# Substitutions in an antibody Fv against a FLYWCH-type domain

A phenylalanine on a short loop between two strands is the landmark of this site on a FLYWCH-type domain-containing protein from Ditrysia. The starting antibody Fv meets its ring with VH and its backbone with VL.

Target sequence: MLLGLEDPPAVYVPSRTGKALLLHEGYTFYLKNLQSFGRKQWYCSSRDMAGCRADVITAPSKTGDGDILFLVRGRHIHRPPNYYFTPDGKYVRRKDIYHRYR

Starting design: VH: QVQLVQSGAEVKKPGSSVKVSCKASGGIFRYYDYHWVRQAPGQGLEWMGGILAYFDMADYNQRFKGRVTITADESTSTAYMELSSLRSEDTAVYYCARETLEAIKKGVILYWGQGTLVTVSS VL: DIVMTQTPLSLSVTPGQPASISCRSSQSLVKGDLEVNLHWYLQKPGQSPQLLIYFVSNRASGVPDRFSGSGSGTDFTLKISRVEAEDVGVYYCMQISQTSATFGQGTKLEIK

This is the structural model for those sequences.
């Protein structure tokens, strides 16, 4: 519950395909649902593979300066994945290159 | 438990205005959107508009443009719908409704008030 | 504005028999892999509407498994595998977007 706090800004990064991901506390979230009044529901990127049910609702800011974190829900059941920016600016999960050479 | 309790039935003359209230309980009022839906006798459901109380931001069905005003009062946890320049065809039951914040159903209208009959007659 | 068209507008069914209600939108409700905001409501005589099916195919809490929803694009269907007397009422499909919502005209279900 964020009573008495300023509206925290939403931060976005581009995925490998260029689709926006929400970045929060080292975790990424993919867009799942569009809601009334410009709100959007984002699921943890590890939902399908790891069963992580953390989600975030974003909303437009009142001032028009981007989006805010409207609700942050759930506990991650995994550690933040390792991510890096590619030379062309995509935010990608570190490939299991180590896995290939095992 | 979520409850939406609406104000009582009203009889109005053509040309006047009506303001229907919807008092909400269950959850933090400002985090939900509230919708108004009307139903004329023997007719279907018609969405009039909605409000997100957090931003005091309303959207309206264009068919009612200029005649409907939807507001919210967080201090009393009450949403309002005011319809002006009433006509006989505005005779209807007016419902308020609220979305759920349950993660898998987010944005789905789940809870409905009991309805308020507004009768417009000369 | 998105227009939602239901067929039939009235349906009379012998108890135990199936029923099928069609809902067609004036434009596609599908946007990639996002949830499709198409929902079904039942209004029983003298009552407020109640949610039956959300996001095309998910049954609301307490809704019997004889109700099912399906569809994609512009065409959506509500099916009742075995109609019971308690199923009497008017069924509405509804789409909701970021700025508006639209109901179909309704389908009145009656028992023969």
């Amino acid at each position: 519950m964020l009573l008495g706090l300023e509206d925290p800004p939403a931060v976005y990064v581009p995925s490998r395909t260029g689709k926006a991901l929400l970045l929060h506390e080292g975790y990424t979230f993919y867009l799942k649902n569009l809601q009334s009044f410009g709100r959007k529901q984002w699921y943890c990127s590890s939902r399908d593979m790891a069963g992580c049910r953390a989600d975030v609702i974003t909303a437009p800011s009142k001032t028009g300066d981007g989006d805010i974190l409207f609700l942050v829900r759930g506990r991650h059941i995994h550690r933040p994945p390792n991510y890096y920016f590619t030379p062309d600016g995509k935010y990608v999960r570190r490939k299991d290159i180590y896995h290939r050479y095992r | 438990q979520v409850q939406l309790v609406q104000s009582g039935a009203e009889v109005k003359k053509p040309g006047s205005s009506v303001k229907v209230s919807c008092k909400a309980s269950g959850g933090i009022f400002r985090y939900y959107d509230y919708h108004w839906v009307r139903q004329a006798p023997g007719q279907g459901l018609e969405w009039m508009g909605g409000i997100l109380a957090y931003f005091d931001m309303a959207d309206y069905n264009q068919r009612f443009k200029g005649r409907v005003t939807i507001t919210a009062d967080e201090s009393t946890s009450t949403a309002y719908m005011e319809l002006s320049s009433l006509r006989s065809e505005d005779t209807a039951v007016y419902y308020c409704a609220r979305e759920t914040l349950e993660a898998i159903k987010k944005g789905v209208i789940l809870y409905w008030g009991q309805g308020t009959l507004v009768t417009v007659s000369s | 504005d998105i227009v939602m068209t239901q067929t039939p507008l009235s349906l009379s069914v012998t108890p135990g028999q199936p029923a099928s209600i069609s809902c067609r939108s004036s434009q596609s409700l599908v946007k990639g892999d996002l949830e499709v905001n198409l929902h079904w409501y039942l209004q029983k005589p003298g009552q407020s509407p109640q949610l039956l099916i959300y996001f095309v195919s998910n049954r609301a809490s307490g809704v019997p498994d004889r109700f099912s929803g399906s569809g994609s694009g512009t065409d959506f269907t509500l099916k009742i595998s075995r109609v019971e007397a308690e199923d009497v009422g008017v069924y509405y499909c509804m789409q909701i977007s970021q700025t508006s919502a639209t109901f179909g005209q309704g389908t009145k279900l009656e028992i023969k």

That phenylalanine is target F37. Numbering runs sequentially along each chain and follows no antibody scheme. Every structure and every shift in binding described here is computed, and none has been checked by measurement. Each design is made from the incumbent, the best so far, and compared with it.

## VH M57R

VH M57, in CDR-H2, rests against target F37. Arginine is predicted to be harmless but no help, so the starting design remains the incumbent. The new side chain only grazes the ring, suggesting that the methionine contact contributes little.

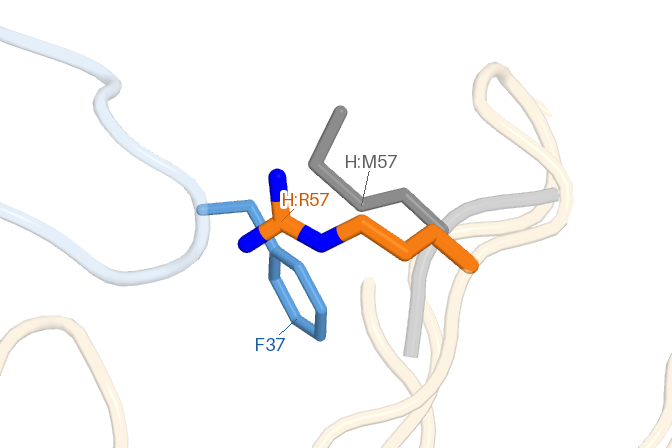
VH M57R beside target F37, with the old side chain gray, the new one orange and the target's residues blue. Only one of the repeated predictions is pictured each time, with dashes for its possible hydrogen bonds; the description keeps to bonds found in a majority of the models.

## VH E102R

VH E102, in CDR-H3, makes only glancing contact with target R73. Reversing its charge is predicted to impair binding severely, and glutamate stays. The variant has no reliable bound structure, although repulsion between the two arginines is a plausible cause.

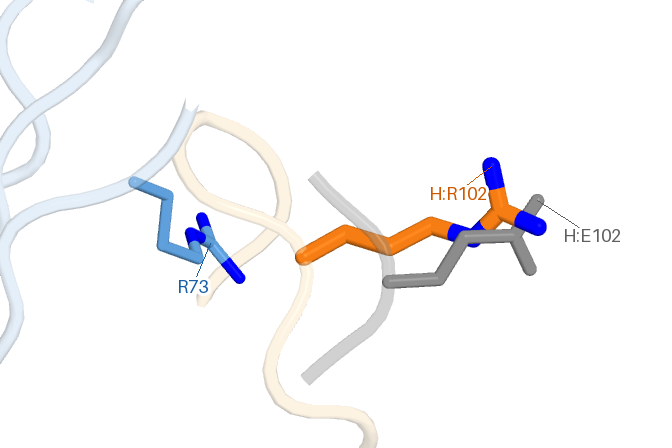
VH E102R near target R73, with the variant laid onto the earlier design's pose.

## VH Y54K+M57R

In CDR-H2, VH Y54 hydrogen-bonds to target D7 and lies against D7 and F70, while VH M57 touches target F37. The pair comes out ahead in the prediction and becomes the incumbent.

VH K54 forms a salt bridge with D7 while keeping contact with F70, and VH R57 lies against F37. Lysine seems suited to this spot, offering a charged tip to the acid and a hydrocarbon stem to the ring. Since M57R alone changes little, Y54K is the likelier contributor, though it is not tested alone.

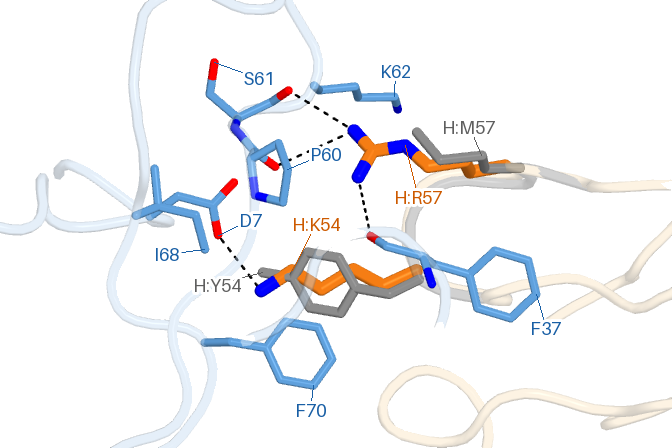
VH Y54K+M57R among target residues including D7, F37 and F70.

## VH L52W

VH L52, in CDR-H2, nestles among target F37, R39 and F70. Tryptophan is predicted to destabilize the complex greatly and is dropped. No dependable pose emerges, but the indole is probably too large for the space that leucine fills.

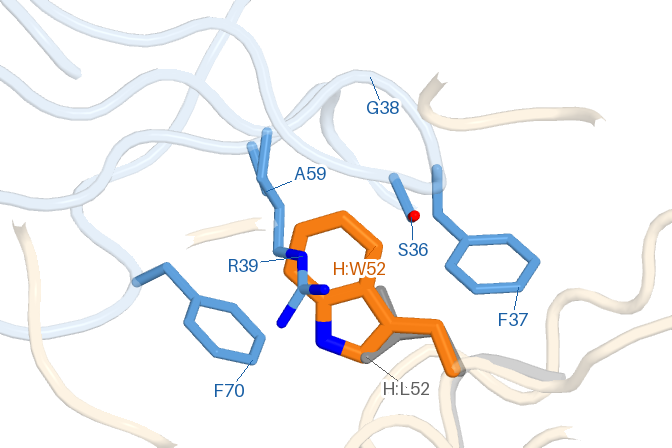
VH L52W laid onto the earlier design's pose, near target F37, R39 and F70.

## VH R30S+K54F

VH R30, in CDR-H1, brushes target F70, while VH K54 pairs with target D7 and leans on F70. The predicted effect is negative, so neither substitution is kept. VH F54 still meets F70, but the salt bridge disappears, as does the contact between VH Y31 and F70. Losing the charge pair is a likely cause, though this design cannot separate the two substitutions.

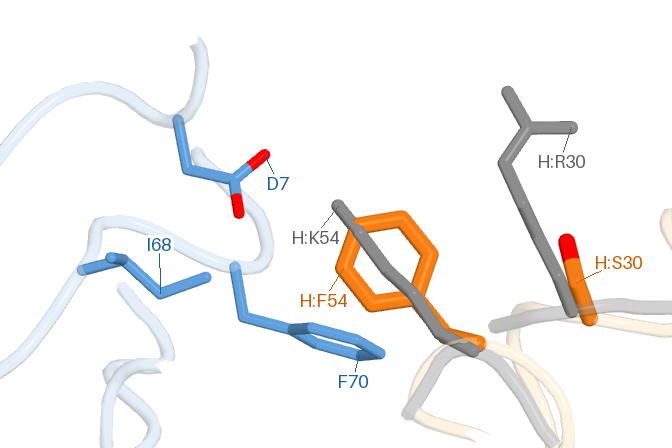
VH R30S+K54F with target D7, I68 and F70.

## VH I51F

VH I51, in CDR-H2, scarcely reaches target F37. Phenylalanine comes out behind in the prediction and is set aside. Its own contact with F37 is just as faint, but VH F55 shifts from target I68 to F70, and VL N37 and VL Q98 lose hydrogen bonds to the target backbone. The added bulk may disturb the interface indirectly.

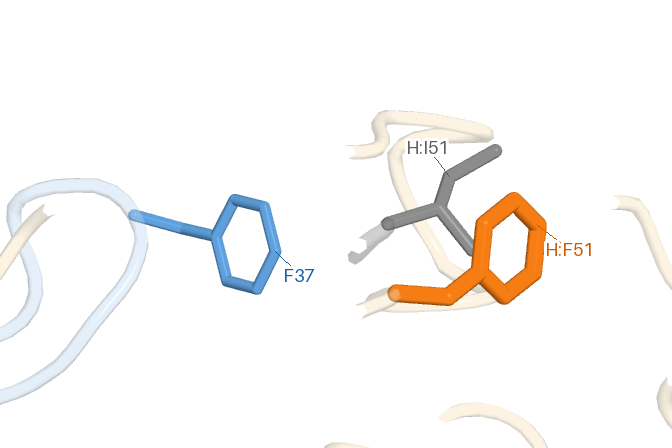
VH I51F near target F37.

## VH H35F+G50L

VH H35, in CDR-H1, lightly touches target S36 and F37, and VH G50, in CDR-H2, just reaches F37. Together the substitutions are predicted to be harmful, and the incumbent stands. VH L50 now presses on F37, but VH D33 loses its contact with that ring and VH F35 finds no steady partner. The larger side chains may crowd the space around F37.

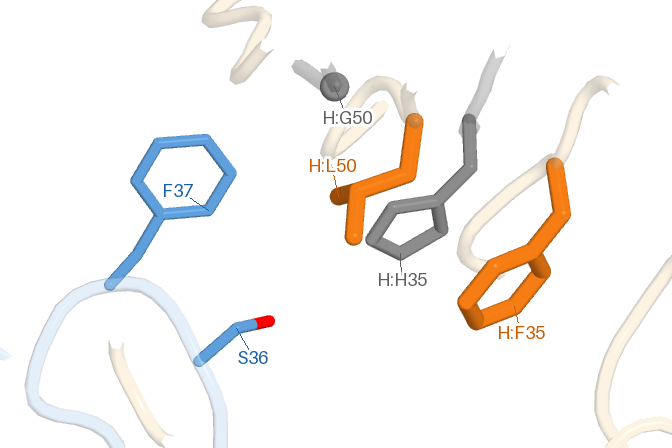
VH H35F+G50L with target S36 and F37.

## VH F55L

In the incumbent, VH F55 of CDR-H2 lies against target I68. Leucine is predicted to improve binding and is carried forward. It touches both I68 and target K62. Elsewhere, VH H35 settles against target F37 and VL Q98 gains hydrogen bonds to the backbone of target G38, while the links from VH L101 to target L71 and from VL Q98 to the backbone of target Q35 lapse. A smaller hydrophobic side chain may let the Fv seat better around the F37 loop.

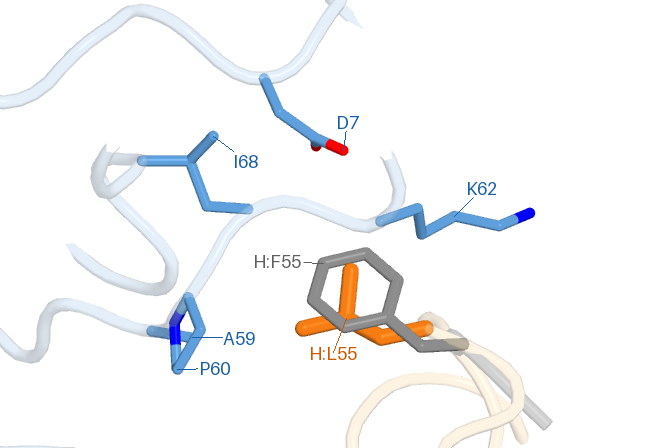
VH F55L among target residues including A59, K62 and I68.

## VH K106S

VH K106, in CDR-H3, hydrogen-bonds through its backbone to target N33 and Q35. Serine is predicted to stabilize the complex, making this the new incumbent. The backbone bond to Q35 persists, and the hydroxyl adds bonds to Q35 and target R73. VH L55 trades target K62 for A59, and VH L101 regains target L71. A short polar group probably suits this spot, and shedding a positive charge near the target's arginines may also help.

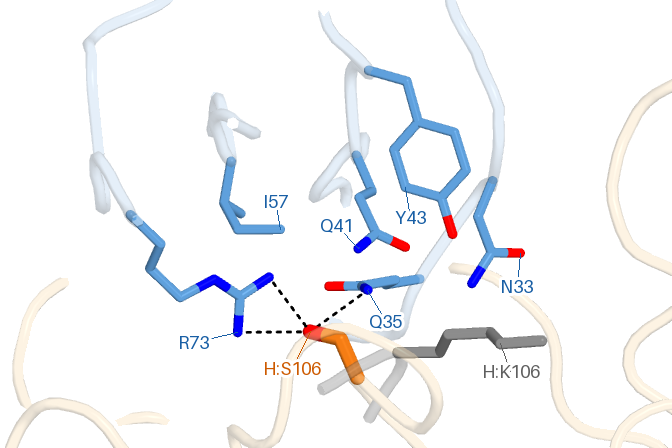
VH K106S with target residues including N33, Q35 and R73.

## VH L52K+R57K

VH L52 contacts target F37, R39 and F70, while VH R57 lies on F37 and hydrogen-bonds to its backbone. This design comes out far behind in the prediction and is discarded. VH K52 keeps only the F37 contact, VH K57 hardly reaches that residue, and VH L55 parts from target A59 and F70. Placing a positive charge between aromatic rings and beside R39 is probably costly, though the lost backbone bond may contribute.

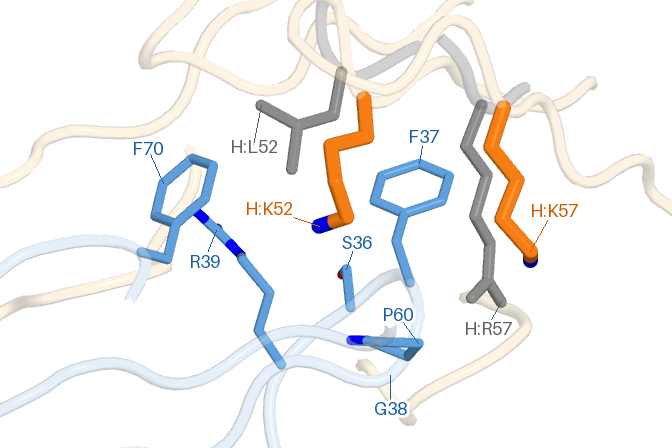
VH L52K+R57K near target F37, R39 and F70.

## VH R30S

VH R30 has no lasting target contact in this incumbent. Serine is predicted to be neutral and is not adopted. It finds no partner either, which points toward K54F as the damaging half of the earlier VH R30S+K54F pair.

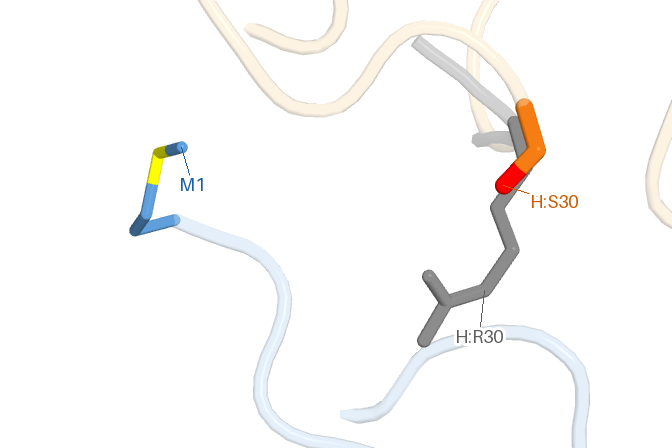
VH R30S with target M1.

## VH L52P

VH L52 spans target F37, R39 and F70. With proline, the predicted effect is strongly negative, and leucine stays. VH P52 reaches only F37, VH L55 loses target A59 and F70, and VH R57 loses its bond to the F37 backbone. New hydrogen bonds from VH K54 and VH S106 apparently do not compensate. Proline likely underfills the space and may distort CDR-H2.

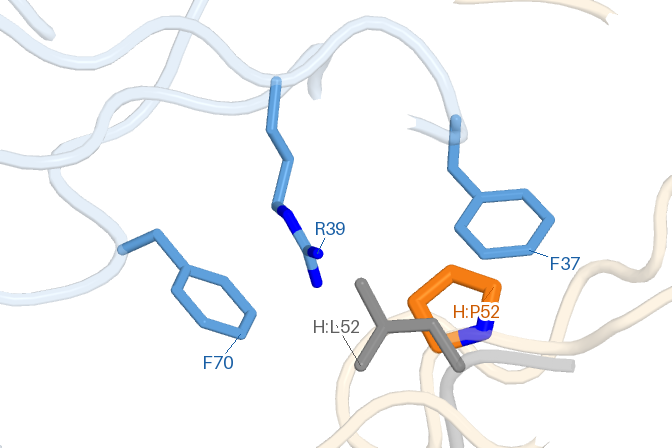
VH L52P with target F37, R39 and F70.

## VH D33G+A103T

VH D33, in CDR-H1, touches target F37 and forms a salt bridge with target R39. VH A103, in CDR-H3, bonds through its backbone to target Q41. The combination is predicted to be helpful and takes over as incumbent.

VH T103 keeps the backbone bond and adds contact with target D55. VH G33 gives up the salt bridge and most of the F37 contact, while target S36 gains a hydrogen bond from VH E99 and contact with VL I96. Because E99 also pairs with R39, the aspartate may be dispensable. Neither substitution can be credited separately.

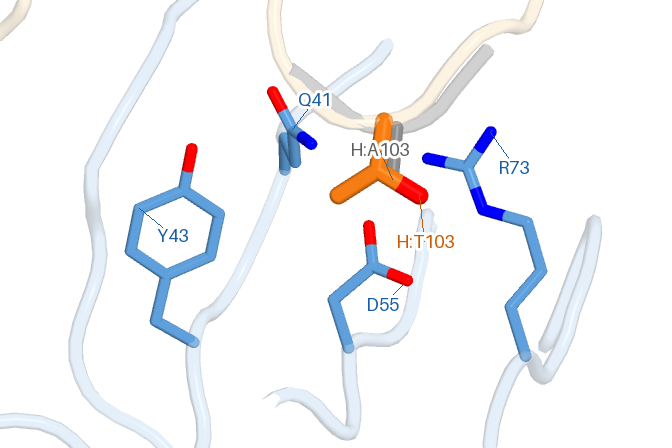
VH A103T with target Q41, Y43, D55 and R73.

## VH R57H + VL L34A

VH R57 engages the ring and backbone of target F37. VL L34, in CDR-L1, lies across target L31, K32 and L34. The design comes out level in the prediction, leaving the incumbent in place. VH H57 keeps the ring contact without the hydrogen bond, and VL A34 touches only L31. New contacts, including a salt bridge from VL D33 to target K19, may offset these losses.

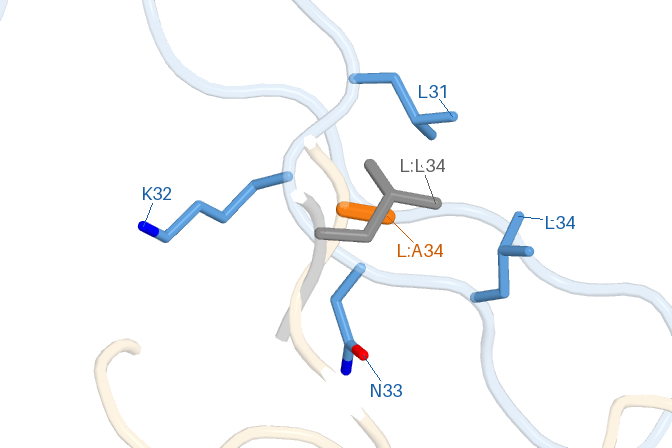
VL L34A with target L31, K32, N33 and L34.

## VL S97D

VL S97, in CDR-L3, skims target Q35 and S36. Aspartate is predicted to leave binding about the same and is not retained. Its contacts are equally faint, so the charge probably has little to act on.

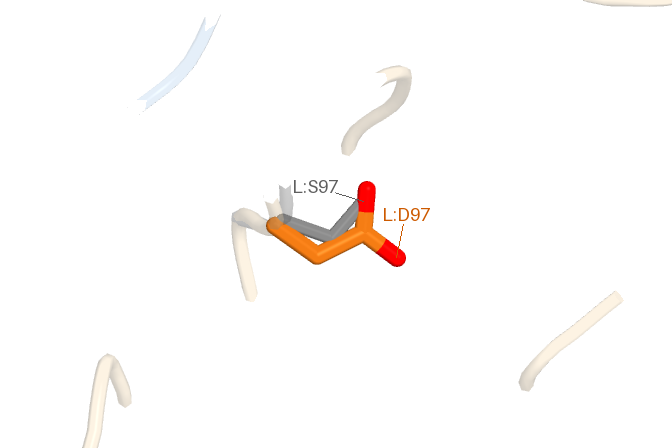
VL S97D, with no target residue close enough to be drawn.

## VH L101V + VL E35I

VH L101, in CDR-H3, bonds through its backbone to target R73. VL E35, in CDR-L1, shares a backbone hydrogen bond with target K32 and rests against K32 and N33. The predicted effect is negligible, and the incumbent is unchanged. Valine and isoleucine preserve these contacts, suggesting that backbone placement matters more here than side-chain identity.

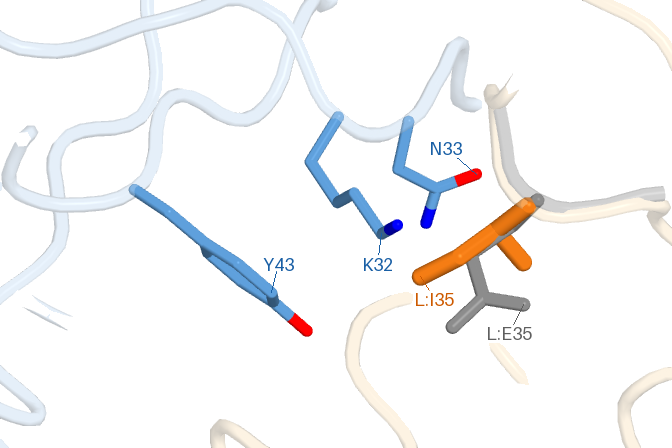
VL E35I with target K32, N33 and Y43.

## VH E99G + VL Q98L

VH E99, in CDR-H3, hydrogen-bonds to target S36 and pairs with target R39. VL Q98, in CDR-L3, touches target L34, Q35 and G38 and hydrogen-bonds along the backbone from F37 to R39. Replacing both is predicted to be very harmful, and neither change is kept. The variant cannot be placed on the target with confidence. Removing the polar side chains that hold this loop is the likely cause, although their separate shares are unknown.

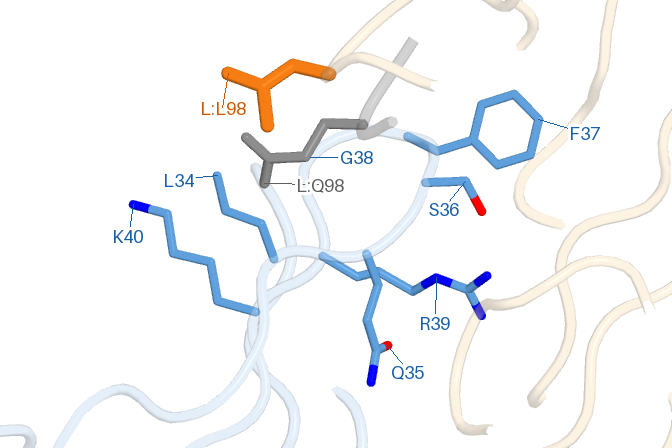
VL Q98L beside target residues L34 through K40.

## The final design

The best design carries VH D33G+Y54K+F55L+M57R+A103T+K106S, with VL unchanged. It comes out far ahead of the start in the prediction, and its interface is modelled with confidence.

Final sequence: VH: QVQLVQSGAEVKKPGSSVKVSCKASGGIFRYYGYHWVRQAPGQGLEWMGGILAKLDRADYNQRFKGRVTITADESTSTAYMELSSLRSEDTAVYYCARETLETIKSGVILYWGQGTLVTVSS VL: DIVMTQTPLSLSVTPGQPASISCRSSQSLVKGDLEVNLHWYLQKPGQSPQLLIYFVSNRASGVPDRFSGSGSGTDFTLKISRVEAEDVGVYYCMQISQTSATFGQGTKLEIK

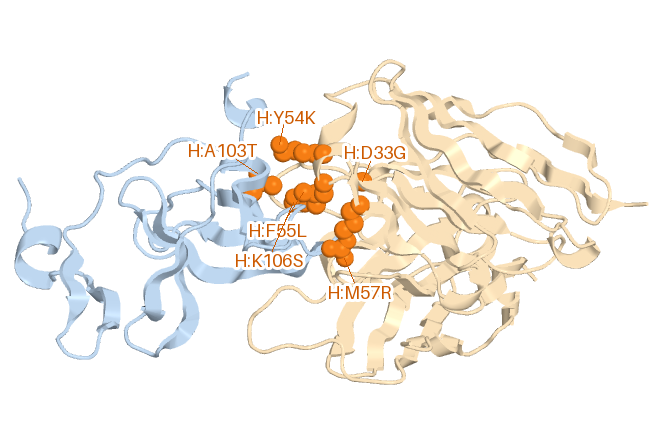
The whole final complex, with the target pale blue, the binder pale orange and the side chains that differ from the start as orange spheres.

## What this target wants from a binder

The predictions favor a close hydrophobic fit around target F37 and F70. Leucine at VH 52 reaches both rings, and every design that replaces it falls far behind. Leucine is also preferred to phenylalanine at VH 55.

Around that core, they favor lysine at VH 54 opposite target D7, and serine at VH 106 bonding to target Q35 and R73. They also favor keeping VH E99 and VL Q98 as polar partners for the F37 loop, and adopting VH G33 with VH T103, though each of these pairs is only tested jointly. VH 30, 57 and 101 and VL 34, 35 and 97 appear more tolerant.

The changes to avoid, by these predictions, are tryptophan, proline and probably lysine at VH 52, extra bulk at VH 51 or at VH 35 and 50 together, and arginine at VH 102 beside target R73.